# Antibody design against a molybdopterin synthase sulfur carrier subunit

Target, a bacterial molybdopterin synthase sulfur carrier subunit: MKLNVLLFGVTKEIIGESPQQIEIQGETVKDLRDHLLNNYSKLSGLNSLMIAVNNEYAENDLQLKESDEIALIPPVSGG

Starting antibody Fv: VH: EVKLVESGGGLVKPGGSLKLSCTASGIDVSETKMSWVRQIPEKRLEWVASIRRKNKLYYPDSVKGRFTISRDNVRNILYLQMSSLRSEDTALYYCARGFKLDYWGQGTLVTVSS VL: DIVMTQAAFSNPVTLGTSASISCRSTKSLLDDEGYIHLYWYLQKPGQSPQLLIYQLSYRYSGVPDRFSSSGSGTDFTLRISRVEAEDVGVYYCAQVKENRYTFGGGTKLEIK

Computed backbone of the complex, before any changes:
Amino acid sequence: MKLNVLLFGVTKEIIGESPQQIEIQGETVKDLRDHLLNNYSKLSGLNSLMIAVNNEYAENDLQLKESDEIALIPPVSGG
Amino acid sequence: EVKLVESGGGLVKPGGSLKLSCTASGIDVSETKMSWVRQIPEKRLEWVASIRRKNKLYYPDSVKGRFTISRDNVRNILYLQMSSLRSEDTALYYCARGFKLDYWGQGTLVTVSS
Amino acid sequence: DIVMTQAAFSNPVTLGTSASISCRSTKSLLDDEGYIHLYWYLQKPGQSPQLLIYQLSYRYSGVPDRFSSSGSGTDFTLRISRVEAEDVGVYYCAQVKENRYTFGGGTKLEIK
Repeated sequence: MKLNVLLFGVTKEIIGESPQQIEIQGETVKDLRDHLLNNYSKLSGLNSLMIAVNNEYAENDLQLKESDEIALIPPVSGG
Repeated sequence: EVKLVESGGGLVKPGGSLKLSCTASGIDVSETKMSWVRQIPEKRLEWVASIRRKNKLYYPDSVKGRFTISRDNVRNILYLQMSSLRSEDTALYYCARGFKLDYWGQGTLVTVSS
Repeated sequence: DIVMTQAAFSNPVTLGTSASISCRSTKSLLDDEGYIHLYWYLQKPGQSPQLLIYQLSYRYSGVPDRFSSSGSGTDFTLRISRVEAEDVGVYYCAQVKENRYTFGGGTKLEIK
């Protein structure tokens, strides 16, 4: 499935310009997270990576739609 | 474009009940966190309810057991059912979108007075 | 419960100069994953609150880069460089923990 993903902070340096179209094999937030970590190894250096879907933080089991607004939010400070 | 319009406010006596509505367009209320936040005139903002995906509900102790947040996903309307109202519940009530509270309606006024 | 504290007024500022608005929490807002769940809102006269900053320092879409936010686990500052007339209003900090929001009392920014 093809997803439109908003990138913030260091994720723009690791992945590219925001927004980014990302094609994944699968349909869940976990599938997206796994795809990102497999294709952009520098993301594993982050303490965590928060994924928001439609203005709500998303759990790994959430089903995605191609129309979803997806954002990658890395930690910025204090951590 | 996102638009949130609150309605259903008014004057009510202590101990009474009132149901507020928030009519949404440009978003799907079933797919995002939705919240009610109230503002006492010239004073603090106070969060009073949230609903998340899978109908997970959250309330502060000040309204727990008296207020119920719900939504009609077909009509795209968020509700706040208030009961056992007290004078300290007098406020302007906003609905707000998302975990960031990034979009707010204009509010509906609830006045609880004898 | 986490209490968010702000002074009710900032010192009046001259247009084009910088302003700072402070916010303090009674507990650290830093979570185990390295996020600080601090938010800033502006309420202009007669309007609903509008989001400026989320997650400590991310500017919301359309917010000018003259707004910035920084802080540690309990002490936070919103900085406005080159203050403009449209910046007048009340600035609220807020925190979110376990899906529960708490707002500061607001700080009124005034132009002299």

H: and L: mark the antibody's heavy and light chains, and unprefixed residues belong to the target. Numbering is sequential along each chain. All structures and binding changes here are computed predictions, and none is an experimental observation.

The site has a polar side and a greasier side. The heavy chain meets the loop running from Asn54 to Tyr57 and the nearby acids Glu59 and Asp61. The light chain covers Phe8, the strand residues Met50 and Ile73, and Pro74 and Pro75. Each mutant is built on the current lead, initially the starting antibody, and compared with it.

## 1. H:53, L:32 and L:58

This mutant swaps H:arginine 53 to lysine, L:aspartate 32 to phenylalanine and L:tyrosine 58 to valine. The modelled interface deteriorates sharply. No reliable pose emerges, so only the old contacts can be read. H:Arg53 forms a salt bridge with Glu56 and hydrogen bonds to the backbone of Val53, Glu56 and Tyr57, a network lysine probably cannot reproduce. Valine also lacks the ring that L:Tyr58 lays against Phe8, Ile73 and Pro74.

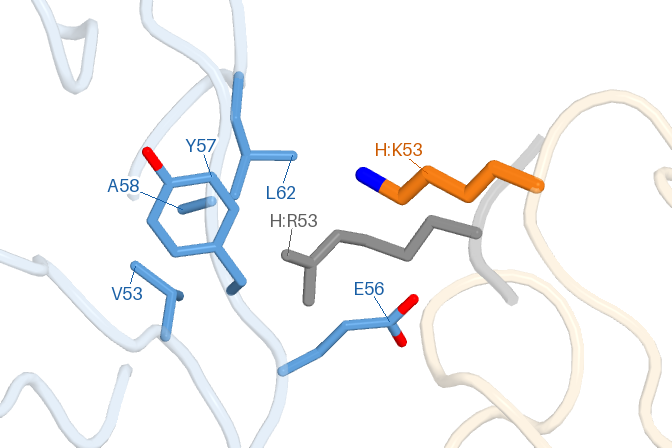
H:Arg53 to lysine near Val53, Glu56 and Tyr57, with the old side chain gray, the new one orange and target residues blue. Throughout, dashed lines are the polar contacts of just the one model drawn; only those that persist from model to model count as bonds in the text.

## 2. H:97 and L:54

Swapping H:arginine 97 to serine and L:tyrosine 54 to phenylalanine improves the modelled interface greatly, and this becomes the current lead. H:97, in CDR-H3, only grazes Asn55 either way. At the framework position L:54, tyrosine hardly reaches Phe8 and Ile73, whereas phenylalanine packs against Phe8. Shedding the hydroxyl may let the ring settle into this nonpolar patch.

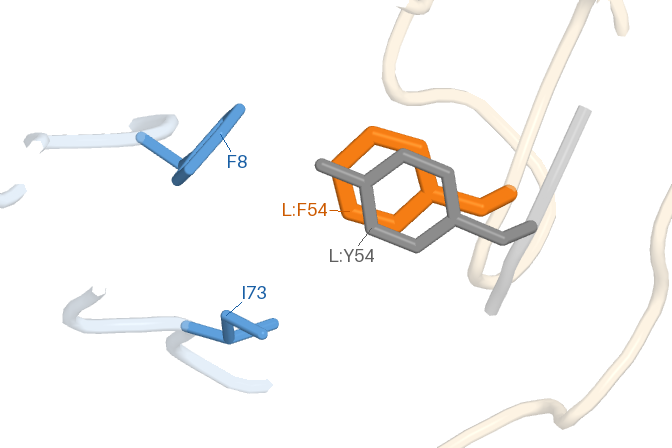
L:Tyr54 to phenylalanine beside Phe8 and Ile73.

## 3. H:53, L:54 and L:55

Here the swaps are H:arginine 53 to lysine, L:phenylalanine 54 to valine and L:glutamine 55 to isoleucine. The modelled interface deteriorates badly, and the antibody cannot be placed with confidence. The swaps remove the arginine's backbone-binding group, the ring against Phe8 and the amide that hydrogen-bonds to Tyr57. Any of these could be responsible.

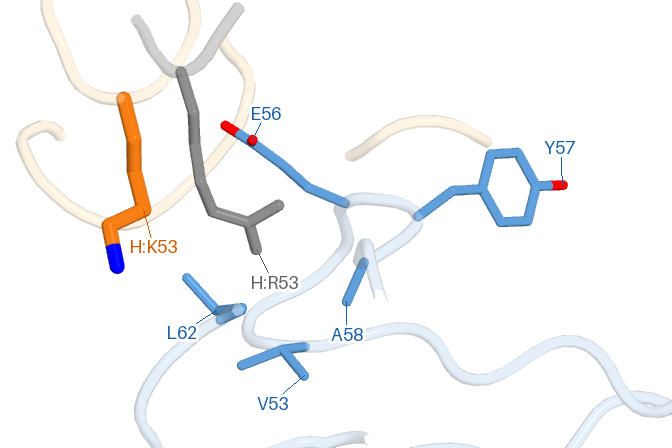
H:Arg53 to lysine among Val53, Glu56, Tyr57 and Leu62.

## 4. H:97

Returning H:serine 97 to arginine leaves the modelled interface essentially unchanged, and the lead keeps serine. Both side chains merely brush Asn55. This mutant differs from the start only by L:Phe54, so that swap appears to account for the gain in mutant 2.

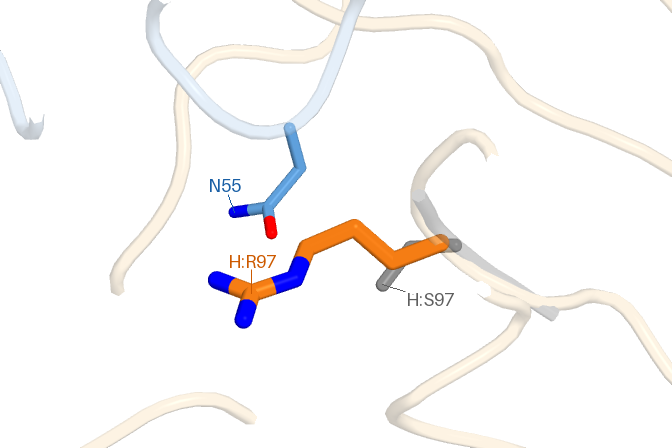
H:Ser97 to arginine next to Asn55.

## 5. H:99, L:35 and L:54

With H:phenylalanine 99 to serine, L:tyrosine 35 to arginine and L:phenylalanine 54 to leucine, the modelled interface deteriorates severely. The pose is too uncertain to interpret. In the lead, H:Phe99 rests on Asn55, Tyr57 and Ile73, while L:Tyr35 covers Met50, Ile73, Pro74 and Pro75. Stripping these rings along with L:Phe54 probably removes much of the nonpolar core.

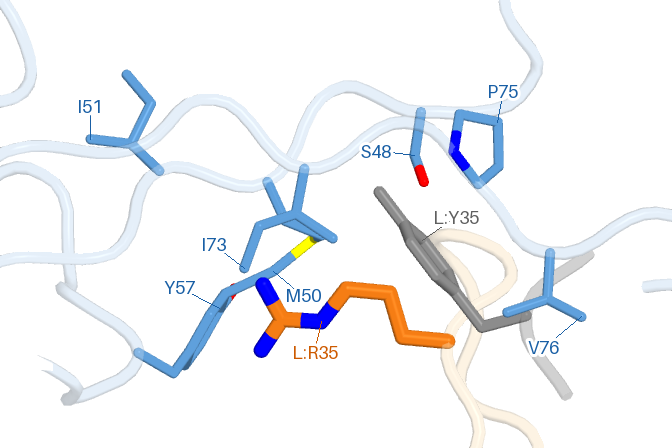
L:Tyr35 to arginine near Met50, Ile73 and Pro75.

## 6. H:33, H:97 and L:33

The next mutant combines H:lysine 33 to glycine, H:serine 97 to arginine and L:glutamate 33 to aspartate. The modelled interface improves, and all three swaps enter the current lead. Glycine gives up the contacts H:Lys33 makes with Glu56, and H:Arg53 loses its salt bridge there, but H:Phe99 gains contact with Ala52 and Glu56. H:Arg97 now packs against Asn55, and L:33 stays on Ser48. Glycine may make room for CDR-H3 to seat better, although no swap can be credited alone.

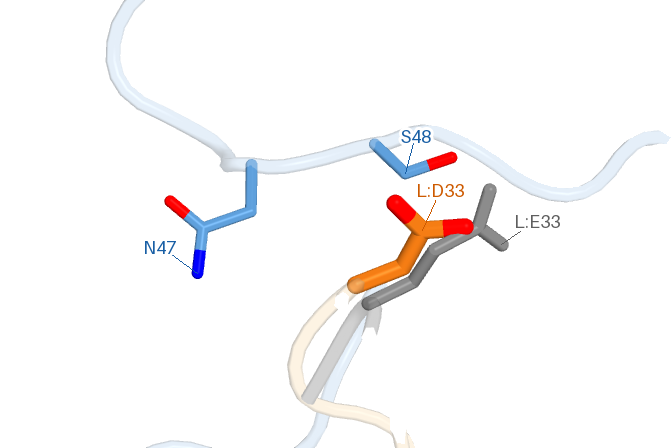
L:Glu33 to aspartate beside Asn47 and Ser48.

## 7. L:56 and L:57

Swaps of L:leucine 56 to phenylalanine and L:serine 57 to tyrosine make no appreciable difference to the modelled interface, and neither is kept. Both new CDR-L2 rings lie against Val76, which the leucine already covers, while L:Tyr58 loses touch with Gly9. Extra bulk around Val76 seems to add little.

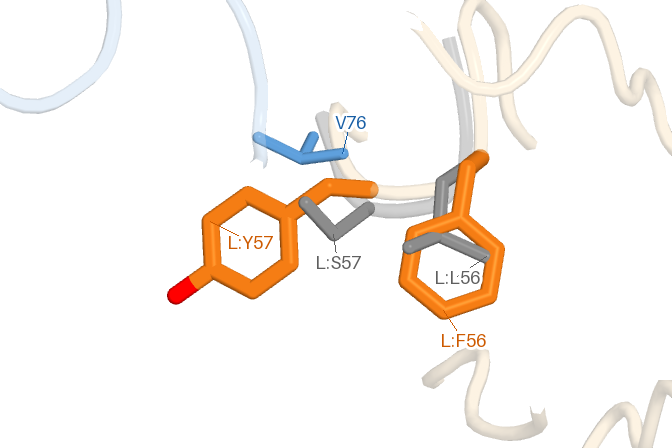
L:Leu56 to phenylalanine and L:Ser57 to tyrosine around Val76.

## 8. H:33, L:33 and L:54

This mutant takes H:glycine 33 to glutamate, L:aspartate 33 to glutamate and L:phenylalanine 54 to tyrosine. The modelled interface deteriorates steeply. L:Tyr54 retreats from Phe8 and Ile73, consistent with the earlier preference for phenylalanine. H:Glu33 presses an acid against Glu56, which is probably unfavorable, and H:Phe99 leaves Ala52. L:33 still meets Ser48. H:Arg53 regains its salt bridge, but that is not enough.

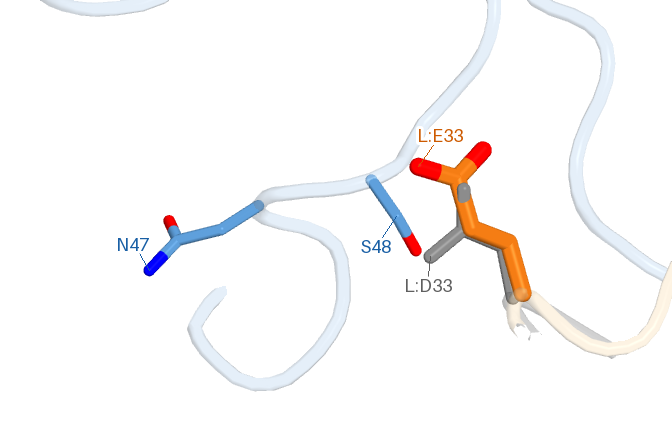
L:Asp33 to glutamate near Asn47 and Ser48.

## 9. H:100

On swapping H:lysine 100 to methionine, the modelled interface improves, making this the current lead. Lysine offers Asn55 a hydrogen bond, whereas methionine packs against it and hydrogen-bonds through its own backbone. Nearby, H:Phe99 reaches Met50 and H:Arg97 trades packing on Asn55 for a salt bridge with Glu69. A flexible, uncharged side chain probably costs less to bury here than lysine does.

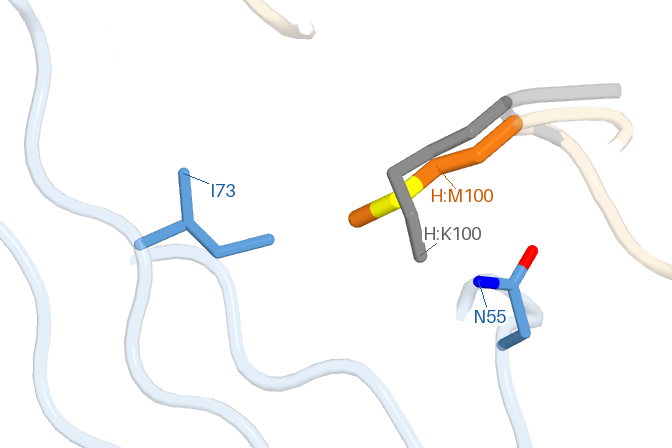
H:Lys100 to methionine beside Asn55 and Ile73.

## 10. L:30

The modelled interface holds level when the swap is L:leucine 30 to methionine, so leucine stays. It only skims Ser77, and methionine finds no lasting partner. This CDR-L1 position appears peripheral.

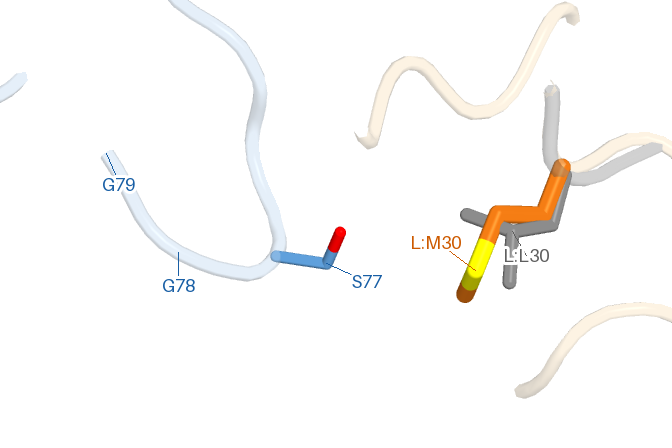
L:Leu30 to methionine near Ser77, Gly78 and Gly79.

## 11. H:97 and H:98

Pairing H:arginine 97 to glutamine with H:glycine 98 to leucine makes the modelled interface deteriorate heavily. Glutamine reaches the Asn54 backbone and Asn55 but forfeits the Glu69 salt bridge. Leucine makes almost no target contact, and neighboring H:Phe99 loses both Met50 and its backbone-to-backbone hydrogen bond with Asn55. A bulky residue in place of glycine may distort CDR-H3.

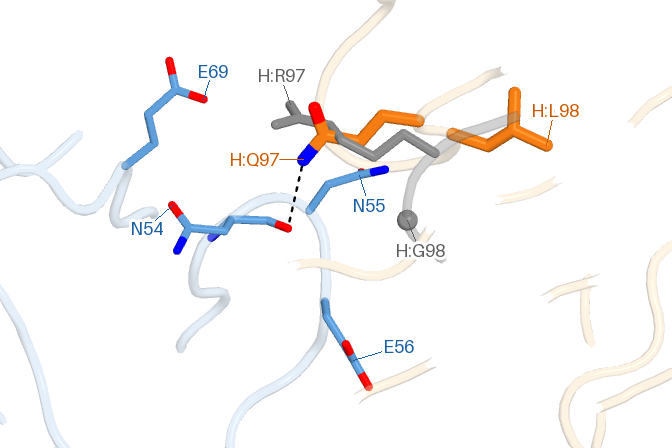
H:Arg97 to glutamine and H:Gly98 to leucine near Asn54, Asn55, Glu56 and Glu69.

## 12. L:33

Swapping L:aspartate 33 to asparagine leaves the modelled interface about where it was, and the lead retains aspartate. Both pack against Ser48, so the negative charge seems dispensable.

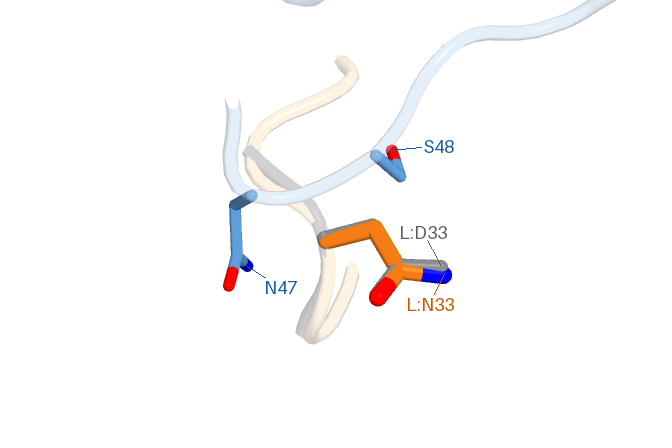
L:Asp33 to asparagine next to Asn47 and Ser48.

## 13. H:33 and H:99

After swaps of H:glycine 33 to asparagine and H:phenylalanine 99 to valine, the modelled interface deteriorates drastically. Asparagine adds a hydrogen bond to Glu56. Valine, however, keeps Tyr57 while losing the ring's packing on Met50, Ala52, Asn55 and Glu56. CDR-H1 also loses the H:Glu31 salt bridge to Lys65 and the H:Thr32 hydrogen bond to Asn54, suggesting a wider shift of the heavy chain.

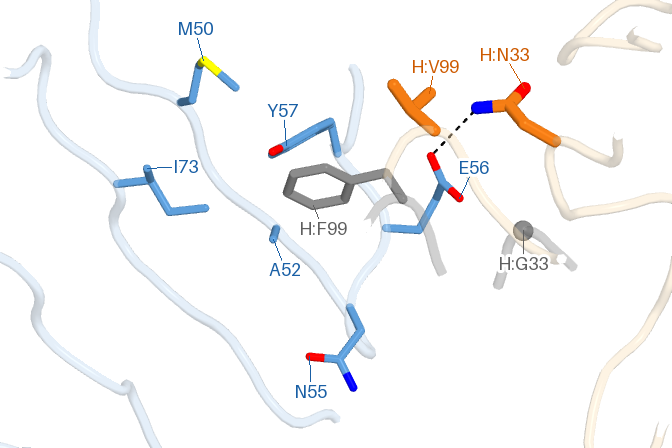
H:Phe99 to valine and H:Gly33 to asparagine near Met50, Ala52, Asn55, Glu56 and Tyr57.

## 14. H:33 and L:55

This mutant joins H:glycine 33 to asparagine with L:glutamine 55 to threonine, and the modelled interface deteriorates markedly. Threonine preserves the packing on Ile73. H:Asn33 again bonds to Glu56, and H:Thr32 again comes away from Asn54. The repetition suggests that a side chain at H:33 disturbs CDR-H1, though threonine may contribute to the loss.

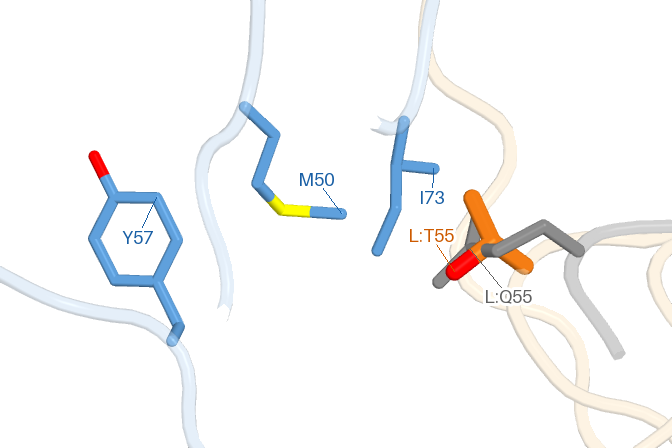
L:Gln55 to threonine near Met50, Tyr57 and Ile73.

## 15. H:97 and H:101

The swaps are H:arginine 97 to serine and H:leucine 101 to threonine. The modelled interface deteriorates. Neither new residue holds a target contact, the Glu69 salt bridge disappears, and H:Phe99 slips off Met50. Serine and arginine were interchangeable in mutant 4, before that bridge formed. Either arginine matters more in this lead, or the leucine helps support the loop.

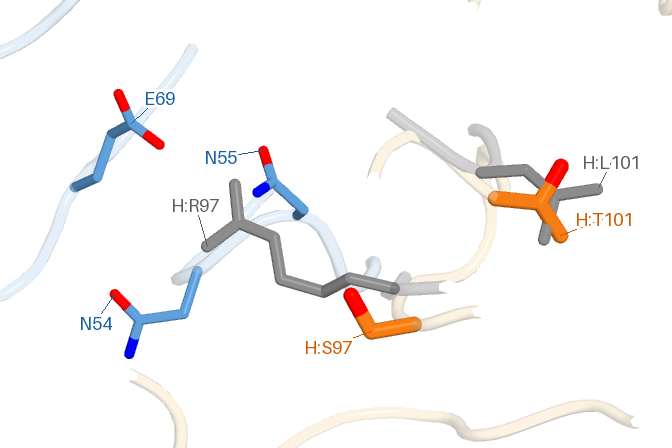
H:Arg97 to serine and H:Leu101 to threonine near Asn54, Asn55 and Glu69.

## 16. L:35, L:58 and L:59

Taking L:tyrosine 35 to isoleucine, L:tyrosine 58 to phenylalanine and L:arginine 59 to leucine causes the modelled interface to deteriorate. Isoleucine retains only Met50, losing the other packing and the hydrogen bonds to the Met50 and Ile73 backbone. L:Phe58 keeps most of its packing but loses Val76 and the bond to the Pro74 backbone. L:59 stays marginal. Unlike the hydroxyl at L:54, these tyrosine hydroxyls appear to have useful partners.

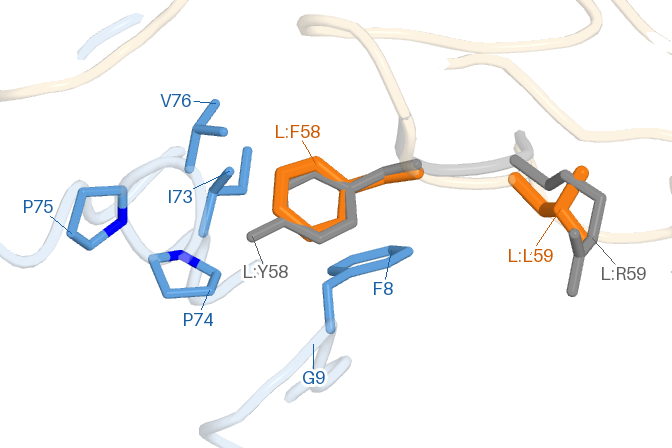
L:Tyr58 to phenylalanine and L:Arg59 to leucine near Phe8, Gly9, Ile73 and Pro74.

## 17. H:52, H:99 and H:102

Here H:arginine 52 to threonine accompanies H:phenylalanine 99 to tyrosine and H:aspartate 102 to arginine. The modelled interface deteriorates by a wide margin. Threonine loses the salt bridge to Glu56, and H:Arg102 touches Asn55 without the aspartate's hydrogen bond. H:Tyr99, like valine before it, packs only against Tyr57. Its hydroxyl may fit poorly near Met50 and Ala52, but the other swaps confound that reading.

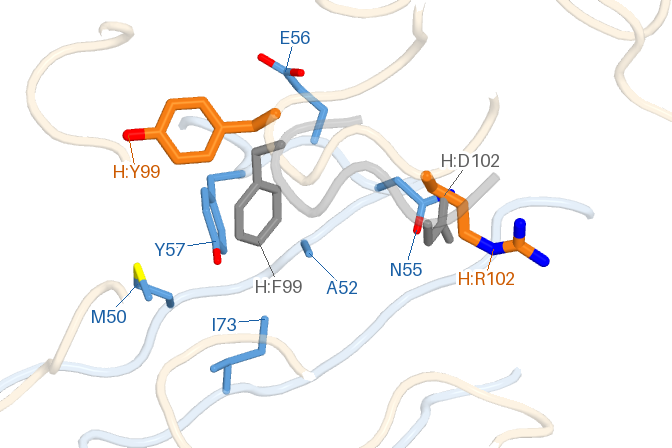
H:Phe99 to tyrosine and H:Asp102 to arginine near Met50, Ala52, Asn55 and Tyr57.

## 18. L:39 and L:58

With L:tyrosine 39 to glycine and L:tyrosine 58 to valine, the modelled interface deteriorates. L:Val58 reaches only Phe8, giving up Gly9, Ile73, Pro74 and Val76 along with the backbone hydrogen bond. That lost coverage is a plausible cause. L:Tyr39 has only a glancing contact with Tyr57, although removing its ring could loosen the antibody itself.

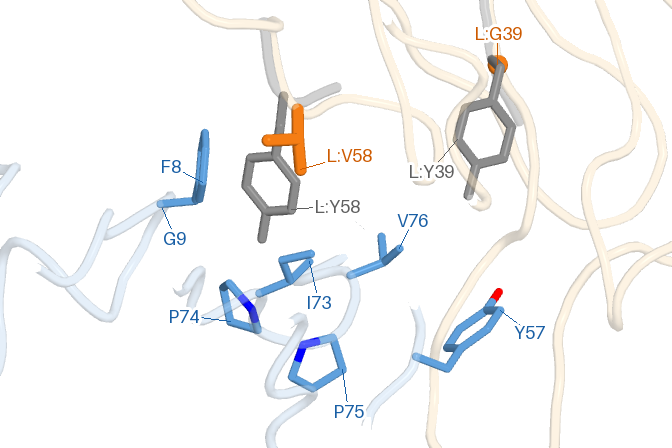
L:Tyr58 to valine and L:Tyr39 to glycine near Phe8, Tyr57, Ile73 and Pro74.

## The best design and what the target wants

Mutant 9 is the best overall, with a confidently modelled interface and predicted binding far better than the start. It carries H:Gly33, H:Met100, L:Asp33 and L:Phe54.

Final sequence: VH: EVKLVESGGGLVKPGGSLKLSCTASGIDVSETGMSWVRQIPEKRLEWVASIRRKNKLYYPDSVKGRFTISRDNVRNILYLQMSSLRSEDTALYYCARGFMLDYWGQGTLVTVSS VL: DIVMTQAAFSNPVTLGTSASISCRSTKSLLDDDGYIHLYWYLQKPGQSPQLLIFQLSYRYSGVPDRFSSSGSGTDFTLRISRVEAEDVGVYYCAQVKENRYTFGGGTKLEIK

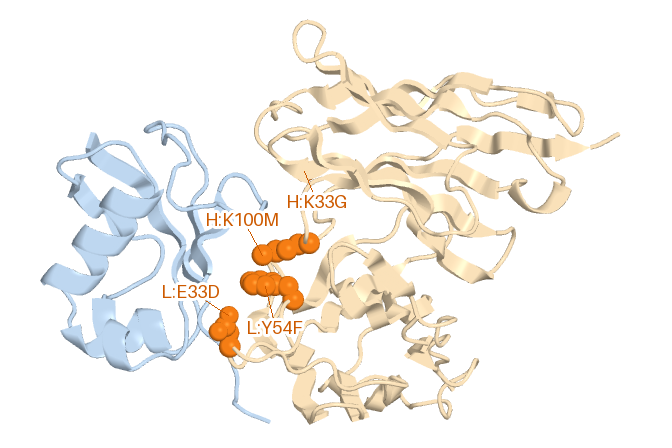
The final complex, with the target pale blue, the binder pale orange and side chains that differ from the start as orange spheres.

The predictions favor an aromatic core. H:Phe99 spans Met50, Ala52 and the Asn55 to Tyr57 stretch, while L:Phe54 packs on Phe8 and Ile73. Tyrosine suits L:35 and L:58, where it can both cover nonpolar surface and bond to the target's backbone. Beside Asn55, uncharged methionine is preferred to lysine at H:100.

Around the core, they favor keeping H:Arg52 on Glu56, H:Arg53 on the Val53 and Tyr57 backbone, H:Lys54 by Glu59 and Asp61, and H:Arg97 by Glu69. Glycine appears best at H:33 and H:98. Apart from L:Phe54 and H:Met100, these preferences rest on contacts and combined swaps, so they are less certain.

The predictions argue against shrinking the core rings, restoring the L:54 hydroxyl, or crowding Glu56 from H:33 for an extra hydrogen bond. The swaps tried at L:30, L:56 and L:57, and removing the charge at L:33, are tolerated but bring no predicted gain.